Designing a Minibinder for a Roadblock/LAMTOR2 Domain

An exposed β-strand edge poses a mixed chemical problem: its backbone needs hydrogen-bond partners, while the side chains around it may be oily or charged. Such an edge, beside a helix and a loop, formed the site on a Roadblock/LAMTOR2 domain-containing protein from Chloracidobacterium.

Target sequence: MTFLELLEGILARVEGSVGIAIMGLDGLAIEQAQVPSKMELGERVALIATSHATLLRNTMRMSSDTGVGALSELTLMSDEFLLVVRLIGREYFIILALSPGGNLGRARFELRKAHLLLEREFV

Starting 64-residue minibinder: MTLVEALKEEDITYMILRDDEGDGEYSIIFIFKDGTKLELDFDDPESLHAMARQFPDVDVEVIQ

In silico complex, binder last:
């Protein structure tokens, strides 16, 4: 199973999906996929993803220095979109954007499942 | 800029702590002035409470 096949499967199984990506904390996507009819929201999510990559990298560096524990998942919920970010190891994350009415519970489930699969691919 | 520093620049009106021993779920939900919500999920209760202590002036509700 390729990364693209994994991501497209998640988009298909999660109601309200807009776009999804596996990213390094350097801000570069390893793989990404999006729902074509949701392109404008997908572009907005890409901007937020860049900001979250920087934030997550700094949080991971600070967790050993500041006493803040291991953050595993971050969810942003607004009137315009839902965003779920799951950390994969120390250097990568998977990010899934949904429409406001999207199935957040299924999204969290699918990302946890993908995390377990992807852990074997990243050191 | 740290996550705590970034969050302190936001207008956080309220936070909800979930410390659920049964589910092993430890989370903080920050509620911003515009109604946006940010949920952070942690692996353990010590991490949850360490983060909460960074915001002593924010009103808090604790749920199970």
């Amino acid at each position: 199973m390729t990364f693209l096949e994994l991501l497209e499967g998640i988009l298909a199984r999660v109601e309200g999906s807009v776009g999804i990506a596996i990213m390094g904390l350097d801000g570069l996507a390893i793989e990404q996929a999006q729902v074509p009819s949701k392109m404008e929201l997908g572009e907005r999510v890409a901007l937020i993803a860049t900001s979250h990559a920087t934030l997550l990298r700094n949080t991971m560096r600070m967790s050993s220095d500041t006493g803040v524990g291991a953050l595993s998942e971050l969810t942003l919920m607004s009137d315009e979109f839902l965003l779920v970010v799951r950390l994969i190891g120390r250097e990568y994350f998977i990010i899934l954007a949904l429409s406001p009415g999207g199935n957040l519970g299924r999204a969290r489930f699918e990302l946890r499942k993908a995390h377990l699969l992807l852990e074997r691919e990243f050191v | 800029m740290t996550l705590v520093e970034a969050l302190k620049e936001e207008d956080i009106t309220y936070m909800i702590l979930r410390d659920d021993e049964g589910d092993g779920e430890y989370s903080i939900i920050f509620i911003f002035k515009d109604g946006t919500k940010l949920e952070l999920d942690f692996d353990d209760p010590e991490s949850l409470h360490a983060m909460a202590r960074q915001f002593p002036d924010v009103d808090v509700e604790v749920i199970q």

All structures were generated by computation, and effects on binding were predicted from them rather than measured.

Initially, the binder's third strand and the following loop paired with the target backbone, from binder Lys37 opposite target Met77 to binder Asp43 opposite target Ala70. Binder Leu38, Leu40 and Phe42 covered target Leu71, Leu74 and Leu76, while binder Glu39 and Asp41 formed salt bridges with target Arg108. Each variant was made by mutating the best binder so far, called the incumbent.

1. Against the starting design, Leu40Ala/Asp41Asn/Ser47Glu lost on predicted binding. The variant could not be placed reliably, so its contacts were unknown. Alanine would remove most of the side chain covering target Leu71 and Leu74, and asparagine the charge facing target Arg108. Either loss might have mattered.

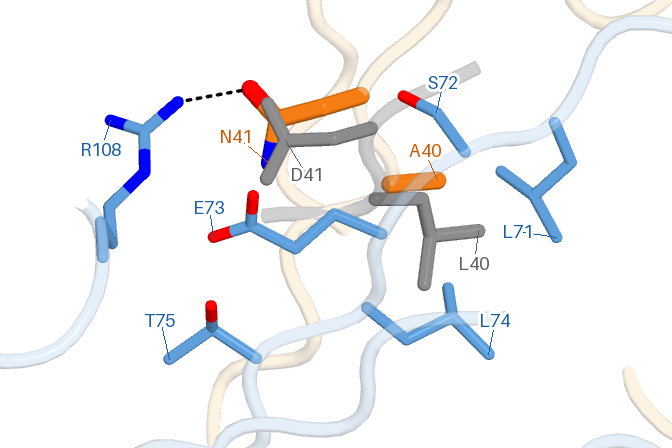
Asp41Asn and Leu40Ala near target Leu71, Leu74 and Arg108, with old side chains gray, new ones orange and target residues blue. In every panel, a dashed line is a polar contact in that particular model; the description keeps to bonds found in a majority of the models.

2. In silico, the Leu40Thr/Ala50Leu variant's affinity declined relative to the incumbent. The smaller, more polar threonine still met target Leu71 but no longer Leu74, and binder Asp43 lost its backbone bond to target Ala70. The new Leu50 only grazed target Val68, apparently offering little compensation.

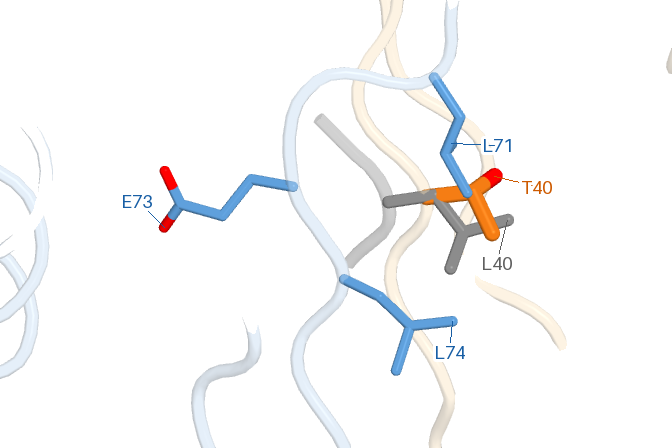
Leu40Thr beside target Leu71, Glu73 and Leu74.

3. Leu38Arg/Phe42Tyr/Asp43His was predicted to leave the binder holding the target far less tightly. No dependable binding geometry emerged. A charged arginine plausibly suited target Leu74 and Leu76 poorly, although its effect could not be separated from those of the other mutations.

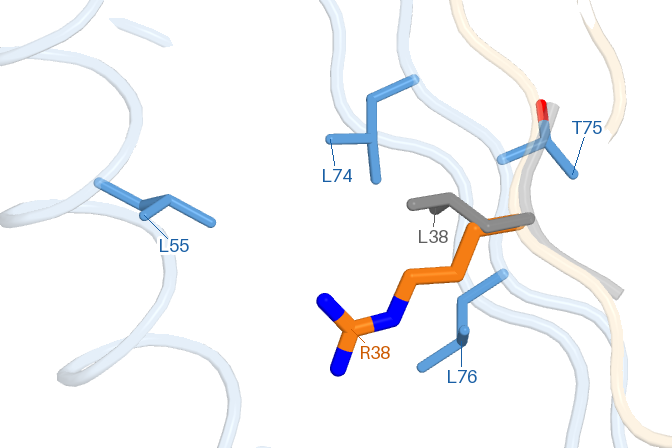
Leu38Arg, overlaid on the earlier pose, with target Leu55, Leu74 and Leu76.

4. For Thr36Leu/Glu39Leu, the computed consequence was that binding worsened. Binder Thr36 had rested against target Leu76 and Ser78, and binder Glu39 had paired with target Arg108. Leucine cannot form that salt bridge, a possible cause, but the variant's placement was too uncertain to show new contacts.

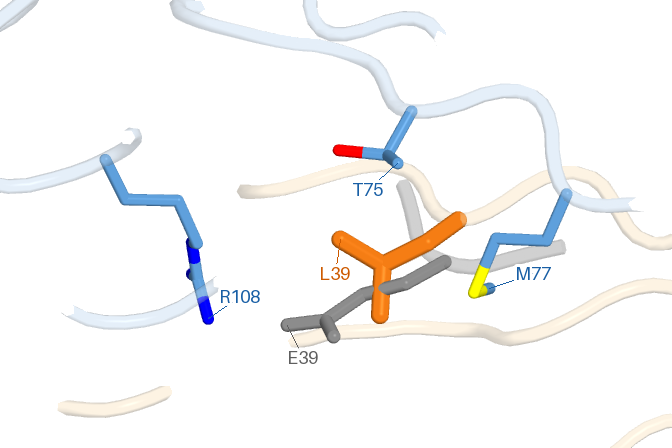
Glu39Leu with target Thr75, Met77 and Arg108.

5. On Glu10Met/Asp43Lys, the predicted verdict was far better. Binder Lys43 kept the backbone bond to target Ala70 and added contact with target Ser72, whereas binder Met10 had no lasting contact. So modest a change did not fully explain the gain; reducing the binder's considerable negative charge may have helped. Both mutations were carried forward.

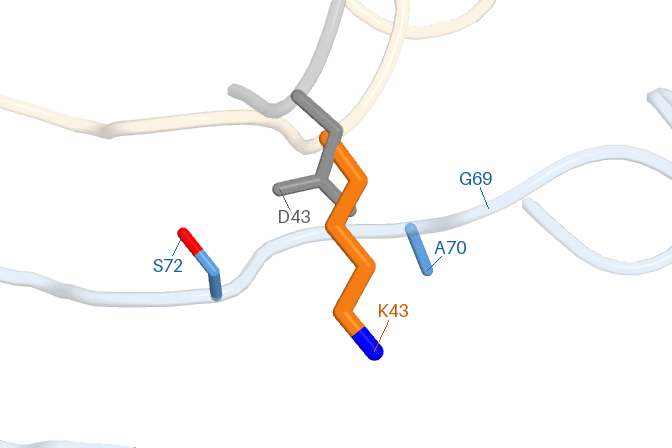
Asp43Lys beside target Gly69, Ala70 and Ser72.

6. Thr36Ala/Leu38Phe/Glu39Asp weakened the modelled interaction with the target. Binder Phe38 lay against target Leu74, Thr75 and Leu76, but binder Ala36 made only glancing contacts. The shorter Asp39 retained backbone pairing with target Thr75 yet lost the salt bridge to target Arg108, suggesting that reach mattered as well as charge.

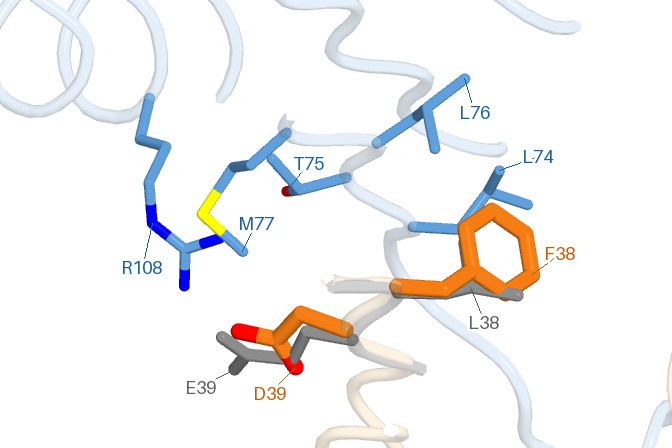
Glu39Asp and Leu38Phe with target Leu74, Thr75, Leu76 and Arg108.

7. Against the incumbent, Thr2Ser/Lys43Phe/Asp44Glu lost heavily on predicted binding. Binder Ser2 kept contact with target Met62 but not Asn58, and position 44 lost a faint contact with target Ala70. Phenylalanine preserved the backbone bond and touched target Gly69, Ala70 and Ser72, so contacts alone poorly explained the size of the decline.

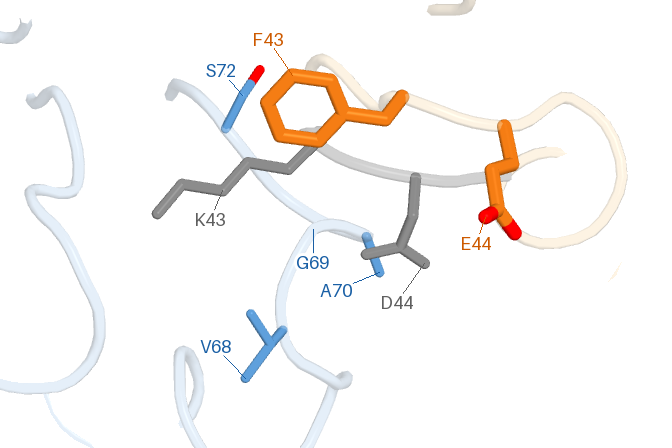
Lys43Phe and Asp44Glu near target Gly69, Ala70 and Ser72.

8. The Val4Leu/Leu38Phe/Asp41Glu variant's computed affinity fell far below the incumbent's. The longer Glu41 kept its backbone bonds but switched its salt bridge from target Arg108 to Arg112. Binder Phe38 additionally reached target Leu55 and Thr59, while position 4 remained without a stable contact. The altered ion pair or the added bulk may have been responsible.

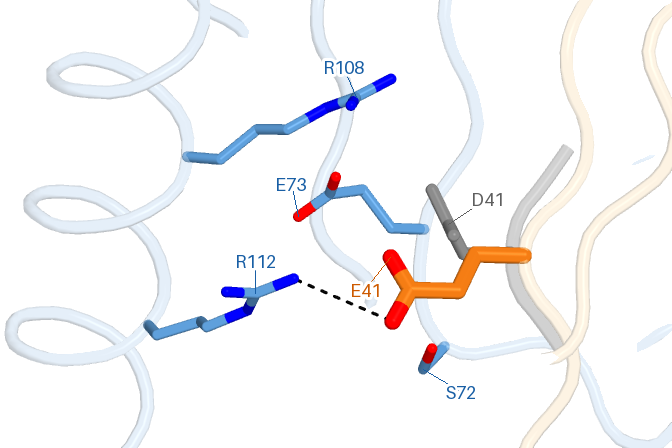
Asp41Glu with target Glu73, Arg108 and Arg112.

9. Glu39Asp/Asp41Pro/Ser47Glu was expected to leave the binder attached much less tightly. The complex could not be modelled with confidence. Binder Asp41 had paired with the backbone of target Ser72 and Glu73; proline, lacking both an amide hydrogen and a charge, probably disrupted this pairing along with the attraction to target Arg108.

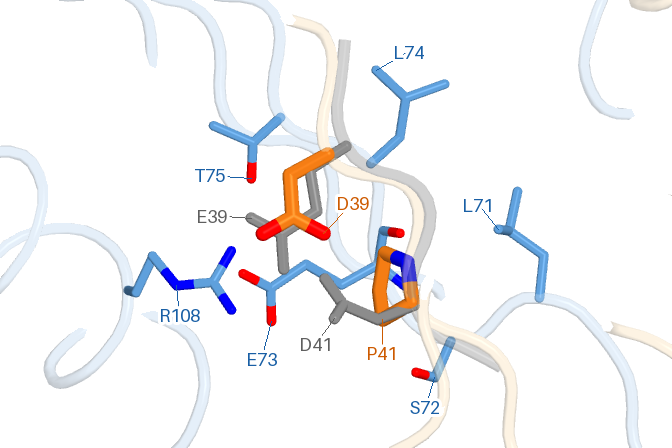
Asp41Pro and Glu39Asp, overlaid on the earlier pose, with target Ser72, Glu73, Thr75 and Arg108.

10. With Leu40Lys/Phe42Leu/Ser47Asp, predicted binding worsened greatly. No trustworthy arrangement was obtained. Judging from the old contacts, lysine would bury a charge against target Leu71 and Leu74, while aspartate would bring another close to target Val68. Both could be costly to strip of water.

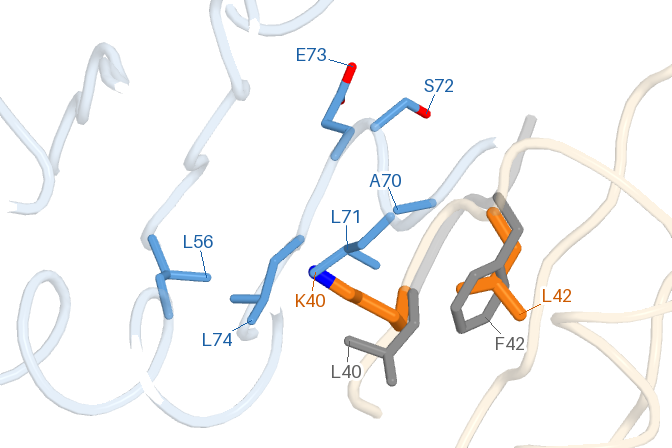
Leu40Lys and Phe42Leu, overlaid on the earlier pose, with target Leu71 and Leu74.

11. For Asp20Asn/Phe42Trp, the computed call was better. Binder Trp42 retained contact with target Leu71, reached Val68 and hydrogen-bonded to the Gly69 backbone, as an indole can and a phenyl ring cannot. Binder Ser47 and Ala50 also settled against this target loop. These gains apparently outweighed the loss of a bond from binder Asp41 to target Ser72 and of binder Lys43's contacts with target Ala70 and Ser72. Position 20 made no persistent contact, leaving tryptophan the likelier contributor. Both mutations entered the incumbent.

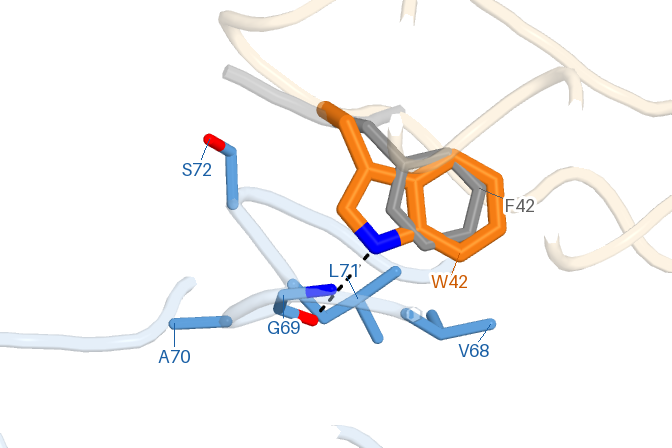
Phe42Trp beside target Val68, Gly69 and Leu71.

12. Gly22Asp/Ser47Ala weakened the predicted interaction. Binder Ser47 had touched target Val68 and hydrogen-bonded to the Gly69 backbone. Alanine, lacking the hydroxyl, merely brushed them, and binder Ala50 lost its hold on target Gly67 and Val68. Serine thus seemed to help seat the binder's second helix, though an indirect effect of Gly22Asp remained possible.

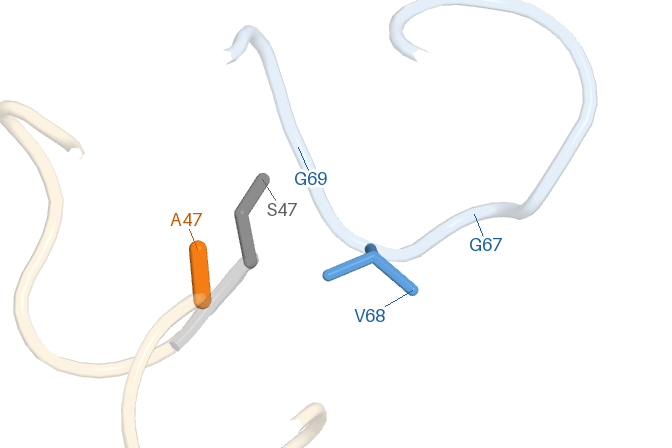
Ser47Ala near target Gly67, Val68 and Gly69.

13. Against the incumbent, Leu40Ile/Asp41Pro/Ala50Val lost by a wide margin on modelled binding. Proline gave up backbone pairing with target Ser72 and Glu73 and the salt bridge to target Arg108. The binder shifted: its Ile40 exchanged target Leu74 for Thr59, its Val50 left the target loop, its Trp42 lost target Gly69 and Leu71, and its Glu25 parted from target Arg112. Broken strand pairing plausibly drove the rearrangement.

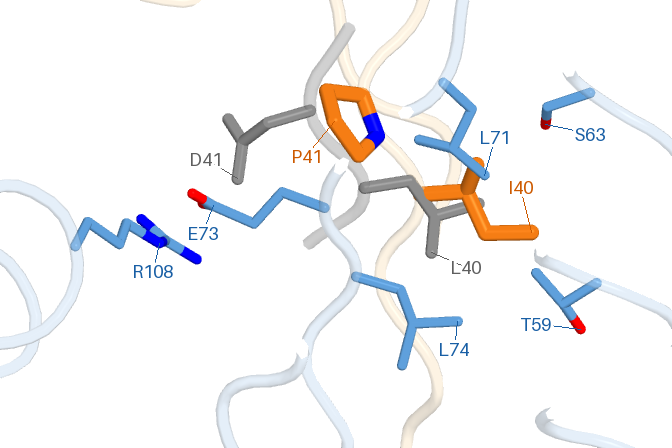
Asp41Pro and Leu40Ile with target Thr59, Leu71, Glu73 and Arg108.

14. In silico, the Leu40Ile/Lys43Arg variant's affinity declined sharply. Isoleucine still met target Leu71 and Leu74, and arginine skimmed target Ala70. However, binder Trp42 and Ser47 lost their hydrogen bonds to target Gly69, and the serine also lost target Val68. Seemingly conservative mutations may therefore have acted by disturbing their neighbours.

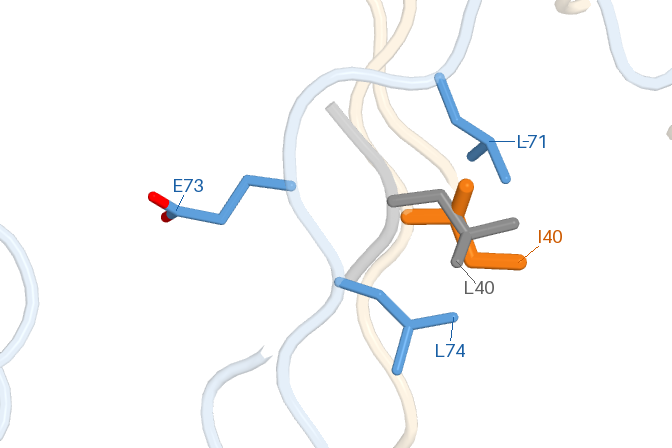
Leu40Ile beside target Leu71, Glu73 and Leu74.

15. Trp42Phe/Lys43Asp was predicted to leave the binder gripping far less tightly. Restoring these starting residues recovered backbone bonds to target Ala70 and Ser72 and removed a positive charge near target Arg86. Yet phenylalanine retained only target Leu71, and binder Ser47 and Ala50 lost target Val68. The result was consistent with a valuable role for tryptophan, without isolating it from lysine.

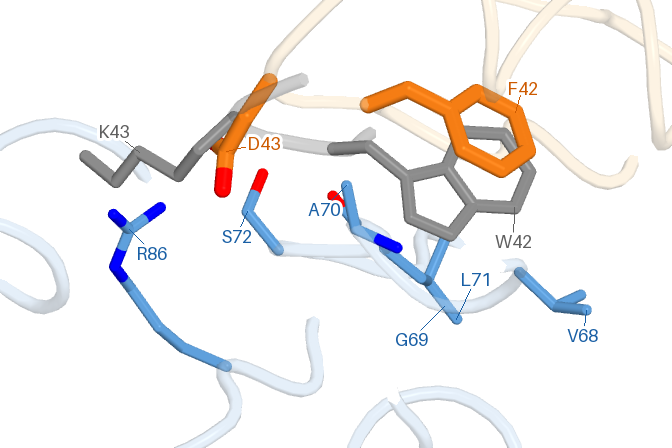
Trp42Phe and Lys43Asp with target Val68, Gly69, Ala70, Leu71 and Arg86.

16. For Thr13Lys/Leu38Val/Asp44Asn, the computed consequence was that binding improved. The smaller Val38 kept target Leu76 but released Leu74, which binder Leu3 now contacted. Binder Met1 and Thr2 gained contacts with target Leu55 and Asn58, respectively, suggesting that valine made room for the amino terminus. The other mutations formed no stable contacts but made the binder less negative, which may also have contributed. All three were kept.

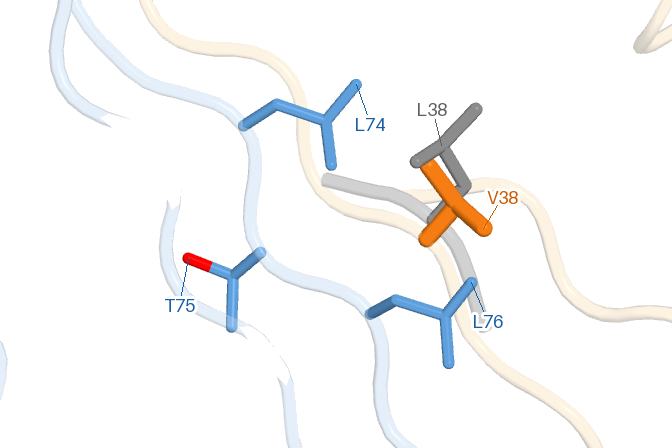
Leu38Val beside target Leu74, Thr75 and Leu76.

Variant 16 was the best design overall, with a confidently modelled interface and far better predicted binding than the start. It carried Glu10Met/Thr13Lys/Asp20Asn/Leu38Val/Phe42Trp/Asp43Lys/Asp44Asn.

Final sequence: MTLVEALKEMDIKYMILRDNEGDGEYSIIFIFKDGTKVELDWKNPESLHAMARQFPDVDVEVIQ

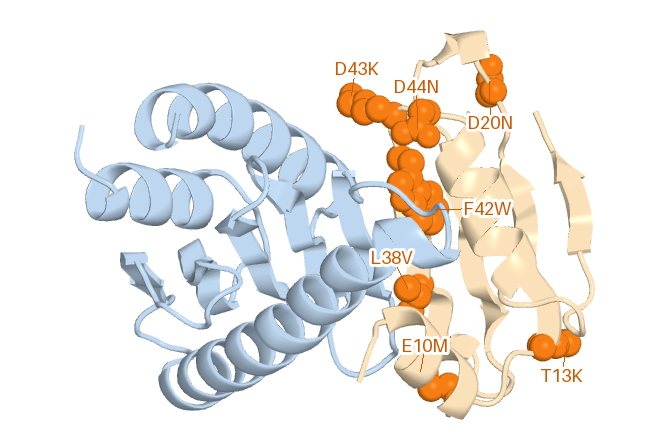
The final complex, with the target pale blue, the binder pale orange and side chains that differ from the start as orange spheres.

The predictions favored a binder strand paired with the target's edge through positions 37, 39 and 41. On its polar face, they preferred Glu39 and Asp41, each able to reach target Arg108. On its nonpolar face, they preferred a compact Val38 against target Leu76, Leu40 over target Leu71 and Leu74, and Trp42 engaging target Val68, Gly69 and Leu71. Binder Leu3 extended this hydrophobic cover, while the binder's hydroxyl-bearing Ser47 and small Ala50 fitted the target loop. Lysine was favored at binder position 43, although its final contacts did not explain why.

The predictions disfavored variants with proline in the pairing strand, charges facing the target's leucines, bulky residues at binder position 38, altered acids at 39 or 41, or any tested replacement of Leu40. Because mutations were always made together, these preferences remained inferences about each position.